Side-chain swaps in a minibinder against a Hymenobacter VapC family toxin

The target is a type II toxin-antitoxin system VapC family toxin from Hymenobacter.

Target sequence: MKYLLDTNAFLVGITDFESLRLSYQRVLTDAANELVISPASIWEMAIKVRLGKLDLQGVSLDDATGRLRVQQKIRLLDIKQSHLLRIATLPKVKDHGDPFDFLIIAQALTENLPVLTSDRKFVDYGVNVVQ

Starting binder sequence: GKERLTEKEKEALIEFVEDMVESLIEEAEEGGWFDPDDPGAYEDFAEELEEFLEDFRNHLEKNDDAEEAAEMLAQFAQ

In silico complex, binder last:
Amino acid sequence: MKYLLDTNAFLVGITDFESLRLSYQRVLTDAANELVISPASIWEMAIKVRLGKLDLQGVSLDDATGRLRVQQKIRLLDIKQSHLLRIATLPKVKDHGDPFDFLIIAQALTENLPVLTSDRKFVDYGVNVVQ
Amino acid sequence: GKERLTEKEKEALIEFVEDMVESLIEEAEEGGWFDPDDPGAYEDFAEELEEFLEDFRNHLEKNDDAEEAAEMLAQFAQ
């Protein structure tokens, strides 16, 4: 089955895998699953590293993402025109929170993908989340 | 698929990029970002984001191709 990771699930998966919920660990280790991450998550991580707000524990972001593409077969879910059309039609929520999540939500809804996330905003938009 | 953006869709996408840029700038300000090797790094960061926003606006003013808009955002996100 194909799963989309939110930024936090990806980060914890590479830095502290054993702290993830067992359901996430099972999804991430099942070789039958396809795993994808949004460019929005890459961008958010790159900025937070540059701002000193994210510590990849001695691994560069290039190395972390390269290891995941080769070793764990996590692929980028490229931004498509259909994803942008979805963004343009989603209801705007008065939320100062996270435009990166909004793009991830749009991709999940458009591609009909379950998401590894604990953020309630995903459920509020009707995204299928892994419990 | 080469769908064309309506003016309403262009406005929504521009607003999305504005919100993204504002969020990144606010994150940098709240974090007290300072690079002692590059004291102007915050201003350079903010300028880069504002230049992307201006470029994105200008692109959508001249173009309504949804695929090109997606490519522009994807490249910037990397």

All structures and effects on binding described here come from a prediction model, and none is measured.

Step 1. Under A74N, predicted affinity for the target goes up. The original alanine, in binder helix 3, rests against I79 in a target loop. Asparagine keeps that contact, reaches target D78 as well, and forms a hydrogen bond to the backbone of target I79. Loops often leave backbone groups free to accept a polar partner, and supplying one probably accounts for the gain. A74N is carried forward in the running best.

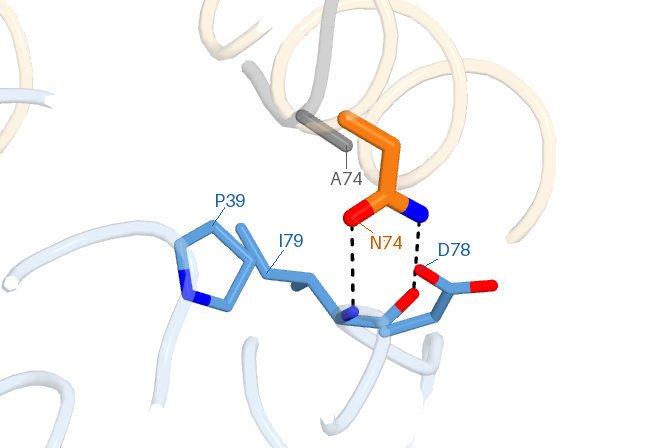
A74N is shown with target P39, D78 and I79, with the old side chain gray, the new one orange and the target's residues blue. Only one of the repeated predictions is pictured each time, with dashes for its possible hydrogen bonds; a bond that most other predictions lack is treated as absent in the text.

Step 2. A change is made to the binder: D19A. The predicted outcome for binding is essentially no change. D19, in helix 1, forms a salt bridge with target K92, whereas alanine only grazes target P99. A backbone hydrogen bond from binder G1 to target Q81 also disappears. Neither interaction seems essential, perhaps because water competes well for polar groups near a protein's surface. The swap is not kept.

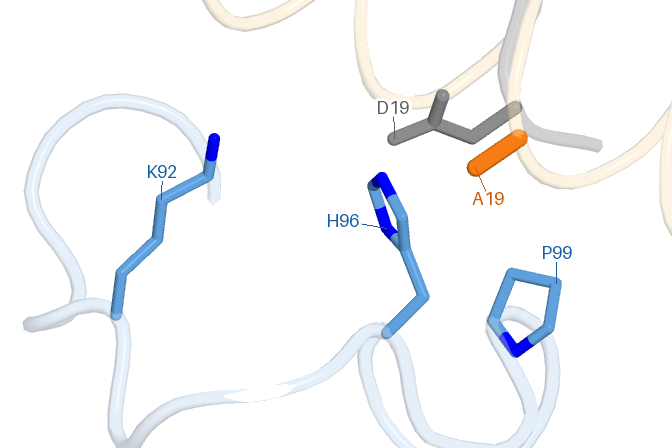
D19A is shown with target K92, H96 and P99.

Step 3. As a result of A12L+E15W+A70L+N74K, predicted affinity decreases sharply. In the running best, A12 meets target A88, E15 pairs with target K92, A70 sits against target I79, K80 and L84, and N74 bonds to the target backbone. The model cannot place the variant reliably, so its new contacts are unknown. Larger side chains may crowd the positions that held alanine, and the polar pairings may be lost, but no single swap can be blamed. All four are discarded.

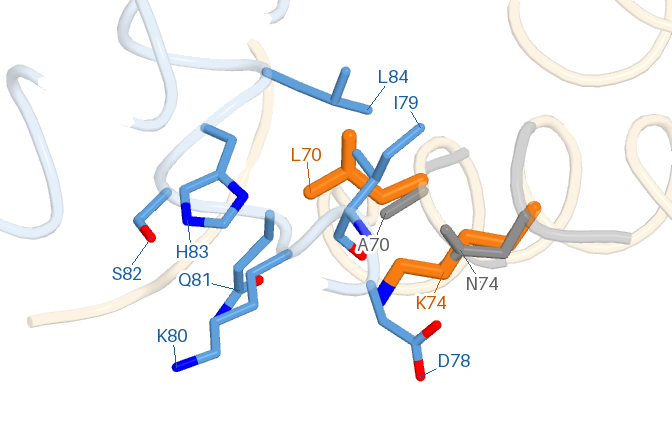
A70L and N74K are shown near target D78, I79, K80 and L84, with the variant laid onto the earlier design's pose.

Step 4. Variant F16L+L49F on the binder has a predicted affinity about matched to the running best. F16, in helix 1, lies against target I87, P99 and L103. Leucine keeps I87 and P99 and trades L103 for target F102, while binder M20 picks up L103. In helix 2, L49 has no consistent contact with the target, but the larger phenylalanine reaches target I47, and binder F45 gains target L51. The hydrophobic contacts are thus rearranged without a clear net benefit, and the running best is unchanged.

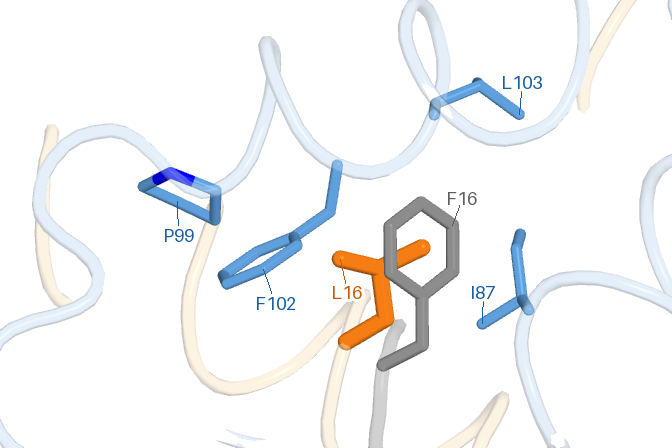
F16L is shown with target I87, P99, F102 and L103.

Step 5. The L13M+L73R+F76M+A77L variant is predicted to engage the target far less strongly than the running best does. All four original residues make hydrophobic contacts: L13 with target L84 and I87, L73 with target W43 and L84, F76 with target W43, and A77 with target P39 and W43. No dependable binding arrangement emerges for the variant. Placing a charged arginine among these nonpolar groups is a plausible cause, though the other swaps also reshape the contact surface. None is retained.

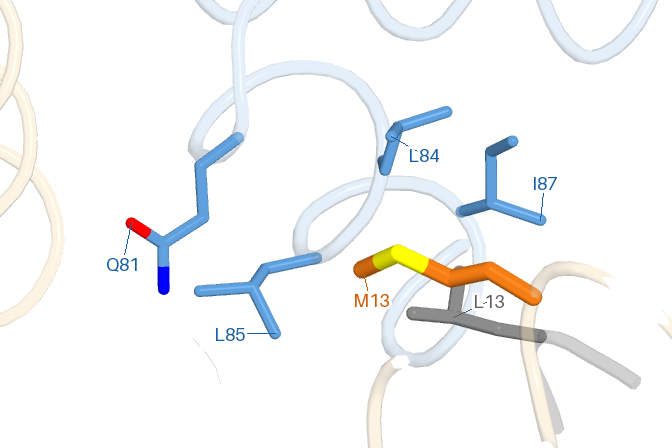
L13M is shown with target Q81, L84, L85 and I87.

Step 6. Regarding the target, the E9L+E27L+A70L+A77K variant is predicted to be a much worse binder than the running best. Beforehand, E9 touches target A88, E27 forms a salt bridge with target K53, and A70 and A77 present small side chains from helix 3. The variant's position on the target is too uncertain to read contacts from. It shares A70L with step 3 and an enlarged residue 77 with step 5, which suggests that this face of helix 3 has little spare room, although neither position is tested alone. The variant is dropped.

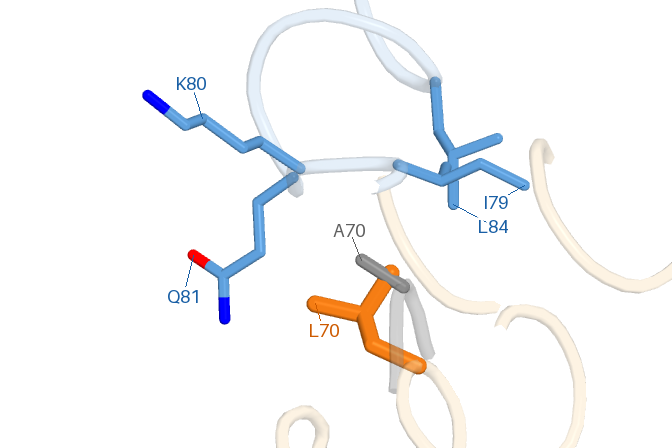
A70L is shown with target I79, K80, Q81 and L84.

Step 7. Under E9Q, predicted affinity holds steady. Glutamine is close to glutamate in size and meets target A88 in the same way, so the charge at this helix 1 position appears unimportant. Elsewhere, binder E27 loses its salt bridge to target K53 and binder F45 loses touch with target R50, with no evident penalty. The running best keeps E9.

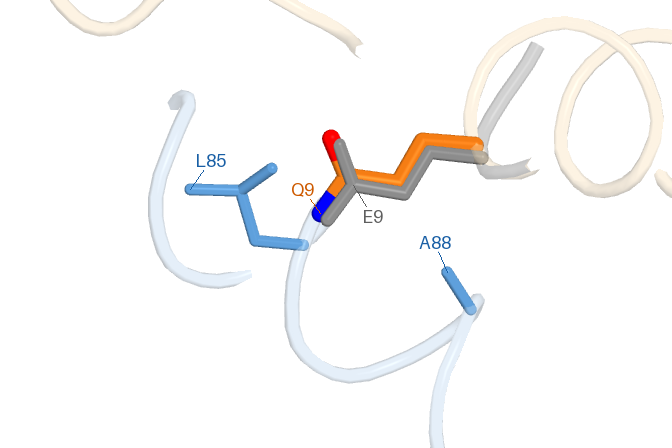
E9Q is shown with target L85 and A88.

Step 8. The binder receives A12Q, and the predicted outcome is little or no change in binding. Like the alanine before it, Q12 contacts target A88 from helix 1, and binder F45 again slips away from target R50. Position 12 seems to have room for a longer polar side chain, but the extra length finds no new partner. The swap is set aside.

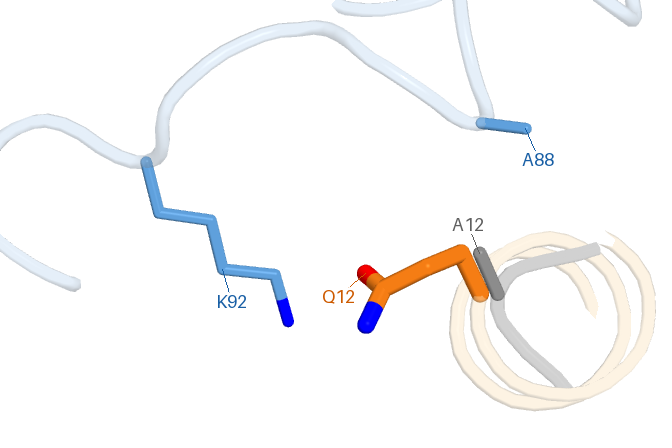
A12Q is shown with target A88 and K92.

Step 9. As a result of N74S, predicted affinity decreases. Serine only brushes target I79, giving up both the hydrogen bond to its backbone and the contact with target D78. The salt bridges from binder D19 to target K92 and from binder E27 to target K53 also go, but each is lost separately without cost in steps 2 and 7. The likelier cause is therefore local: a polar group at position 74 seems to help only when it engages the target loop. N74 stays.

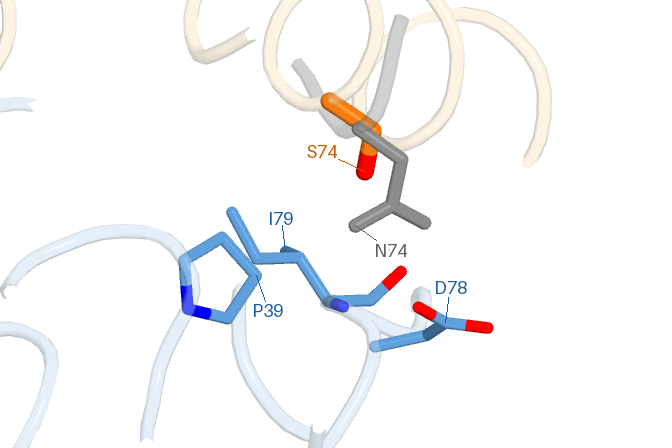
N74S is shown with target P39, D78 and I79.

Step 10. Variant E9Q+L24S+E67Q+N74T has a computed affinity roughly level with the running best. Q9 still meets target A88. In helix 1, S24 keeps the leucine's contact with target I47 but loses target F100. In helix 3, Q67 skims target K80 and Q81, where glutamate only skimmed Q81. T74 preserves the D78 contact and the hydrogen bond to the backbone of target I79. Binder E27 also gains a salt bridge to target K48, and binder F52 reaches target W43. The result fits the idea that the bond from position 74 matters, though gains and losses among the swaps could cancel. The variant is not adopted.

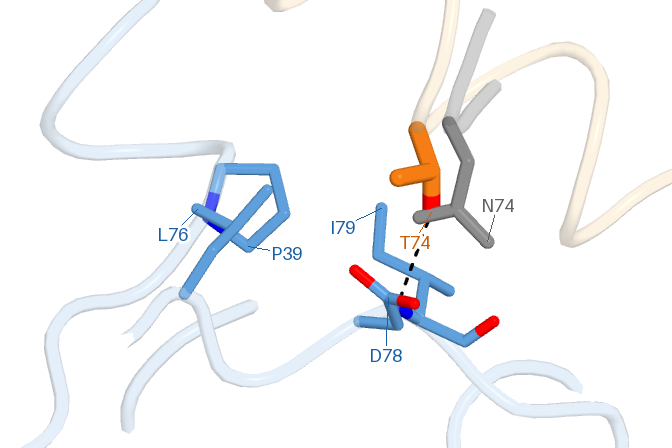
N74T is shown with target P39, L76, D78 and I79.

Step 11. The F16L+L24T+G31E+L49F variant is predicted to engage the target much more strongly than the running best does. L16 again trades target L103 for F102. T24 gives up target F100, keeps target I47 and forms a hydrogen bond to target W43, while F49 now lies against both W43 and I47. G31 only grazed target K53, and E31 has no consistent partner. In addition, binder V21 reaches target W43, binder E27 gains target K48 and L51, and binder G1 loses its bond to target Q81.

Because F16L+L49F is neutral in step 4, the gain appears to need L24T, G31E or both, possibly acting with that pair. Threonine is an attractive explanation, since it offers a hydroxyl to the tryptophan's ring NH while keeping a methyl group for nonpolar neighbours, and the serine in step 10 makes no such bond. Glutamate may also stabilize helix 1 better than glycine. Neither swap is isolated, and all four are carried forward.

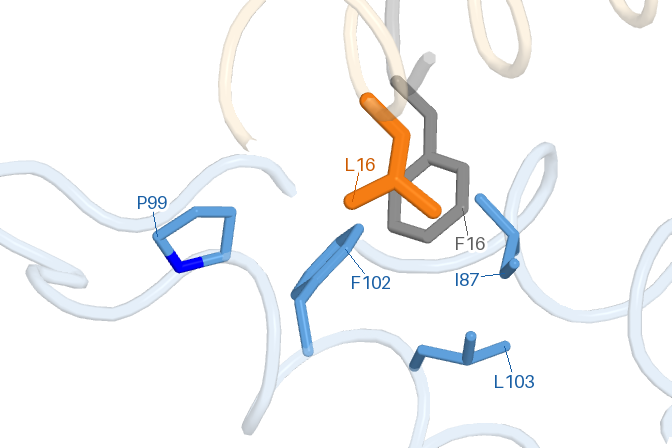
F16L is shown with target I87, P99, F102 and L103.

Step 12. Regarding the target, the V21I variant is expected to be a worse binder than the running best. Isoleucine contacts target W43 from helix 1, as valine does, but the hydrogen bond from binder T24 to W43 is lost. So are the contacts of binder E3 with target Q81 and binder E27 with target K53. The added methylene may disturb a close fit around the tryptophan. V21 is retained.

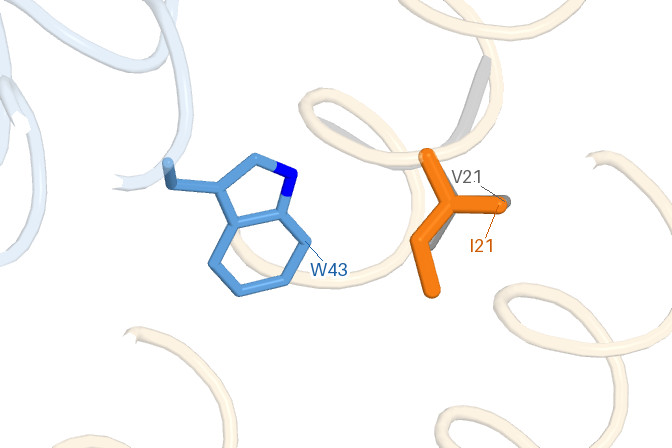
V21I is shown with target W43.

Step 13. Under A69L+L73E, predicted affinity goes down steeply. In helix 3 of the running best, A69 lightly touches target L84, and L73 lies against target I79 and L84. The model finds no convincing placement for the variant. As in step 5, position 73 receives a charge, this time of the opposite sign, which suggests that the site needs a nonpolar residue. Crowding by L69 could also contribute. Both swaps are discarded.

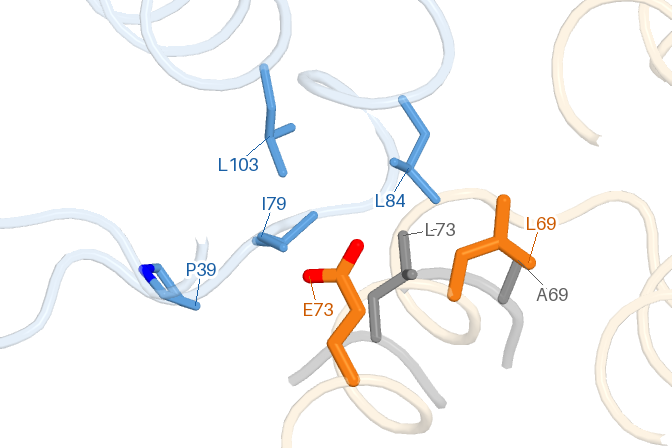
L73E and A69L are shown near target P39, I79, L84 and L103, with the variant laid onto the earlier design's pose.

Step 14. The binder is changed by E3V+W33D, and the predicted outcome for binding is an improvement. In the N-terminal loop, E3 contacts target Q81, and valine keeps this while adding target L85, a suitable partner for a nonpolar side chain. In the loop after helix 1, W33 rests on target L51. Aspartate only brushes target L51 and K53, but neighbouring binder F34 takes up the L51 contact. The gain could come from the valine, the rearranged loop or both. Both swaps enter the running best.

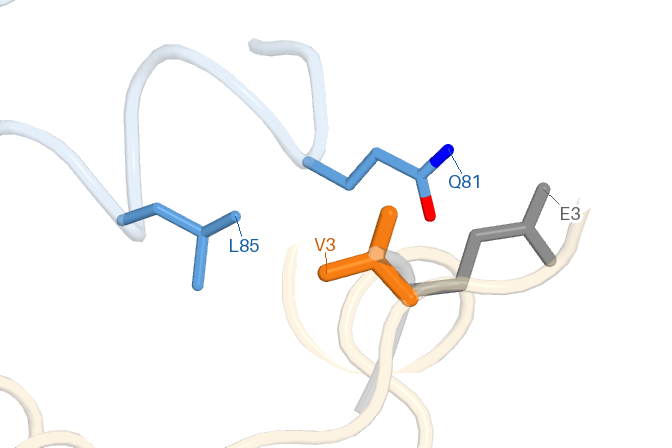
E3V is shown with target Q81 and L85.

Step 15. As a result of L5Q+E27P, predicted affinity decreases. In the N-terminal loop, Q5 makes fuller contact with target L85 than leucine does. P27, however, loses the glutamate's salt bridge to target K48 and its contact with target L51. Binder A66 and E67 gain target L85 and Q81, respectively, while binder L13 and E31 lose target I87 and K53. Proline lacks a backbone NH and tends to distort helices, so E27P is the likelier cause, though it is not tested alone. Neither swap is kept.

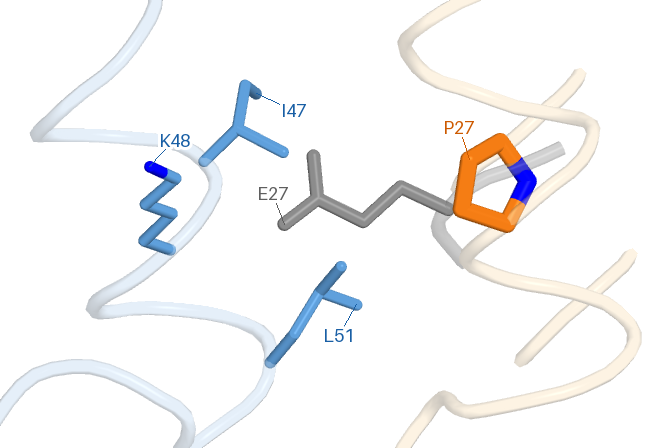
E27P is shown with target I47, K48 and L51.

Step 16. Variant L16Y+F34W has a lower predicted affinity than the running best. Y16 keeps target I87 and P99, adds target F102 and forms a hydrogen bond to the backbone of P99. W34 meets target L51, as phenylalanine does, and binder L13 gains target A88. However, binder D19 loses target P99, binder V21 loses target W43, and the bond from binder T24 to W43 breaks, as in step 12. The bulkier residues may shift helix 1, so that a local gain costs more around the tryptophan. The variant is not adopted.

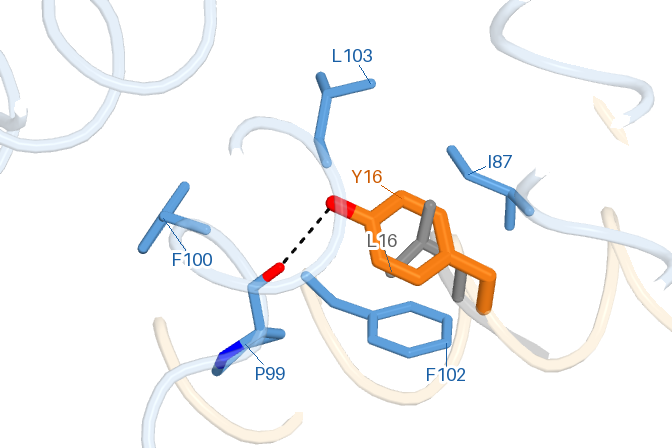
L16Y is shown with target I87, P99, F100, F102 and L103.

The best design overall is the one from step 14, which carries E3V+F16L+L24T+G31E+W33D+L49F+A74N. It is predicted to bind far better than the starting design, and its interface is modelled with confidence.

Final binder sequence: GKVRLTEKEKEALIELVEDMVESTIEEAEEEGDFDPDDPGAYEDFAEEFEEFLEDFRNHLEKNDDAEEAAEMLNQFAQ

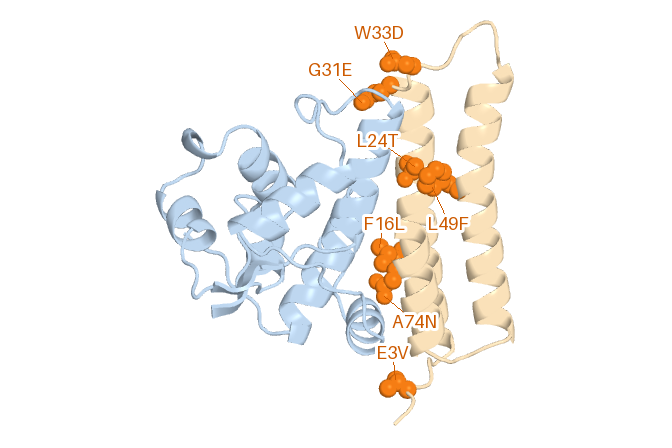
The whole final complex is shown with the target pale blue, the binder pale orange and the side chains that differ from the start as orange spheres.

For this target, the predictions favor a largely hydrophobic interface with a few well-placed polar groups. Target W43 and I47 are central, surrounded by binder M20, V21, F45, F49, F52, F76 and A77, with T24 supplying a hydrogen bond to the tryptophan. Nonpolar residues also suit the flanks: binder L13 and L16 against target L84, I87 and P99, V3 against target L85, and F34 against target L51. Position 74 is best served by a side chain that bonds to the backbone of target I79, as asparagine does. Binder E15, E27 and E48 pair with target K92, K48 and R50, although the salt bridge from D19 seems dispensable, and positions 9 and 12 tolerate glutamine.

The predictions argue against serine at binder position 74 and extra bulk at 21. On weaker evidence from combined swaps, they also disfavor a charge at 73, large side chains at 70 and 77, proline at 27, and enlarging 16 and 34 together.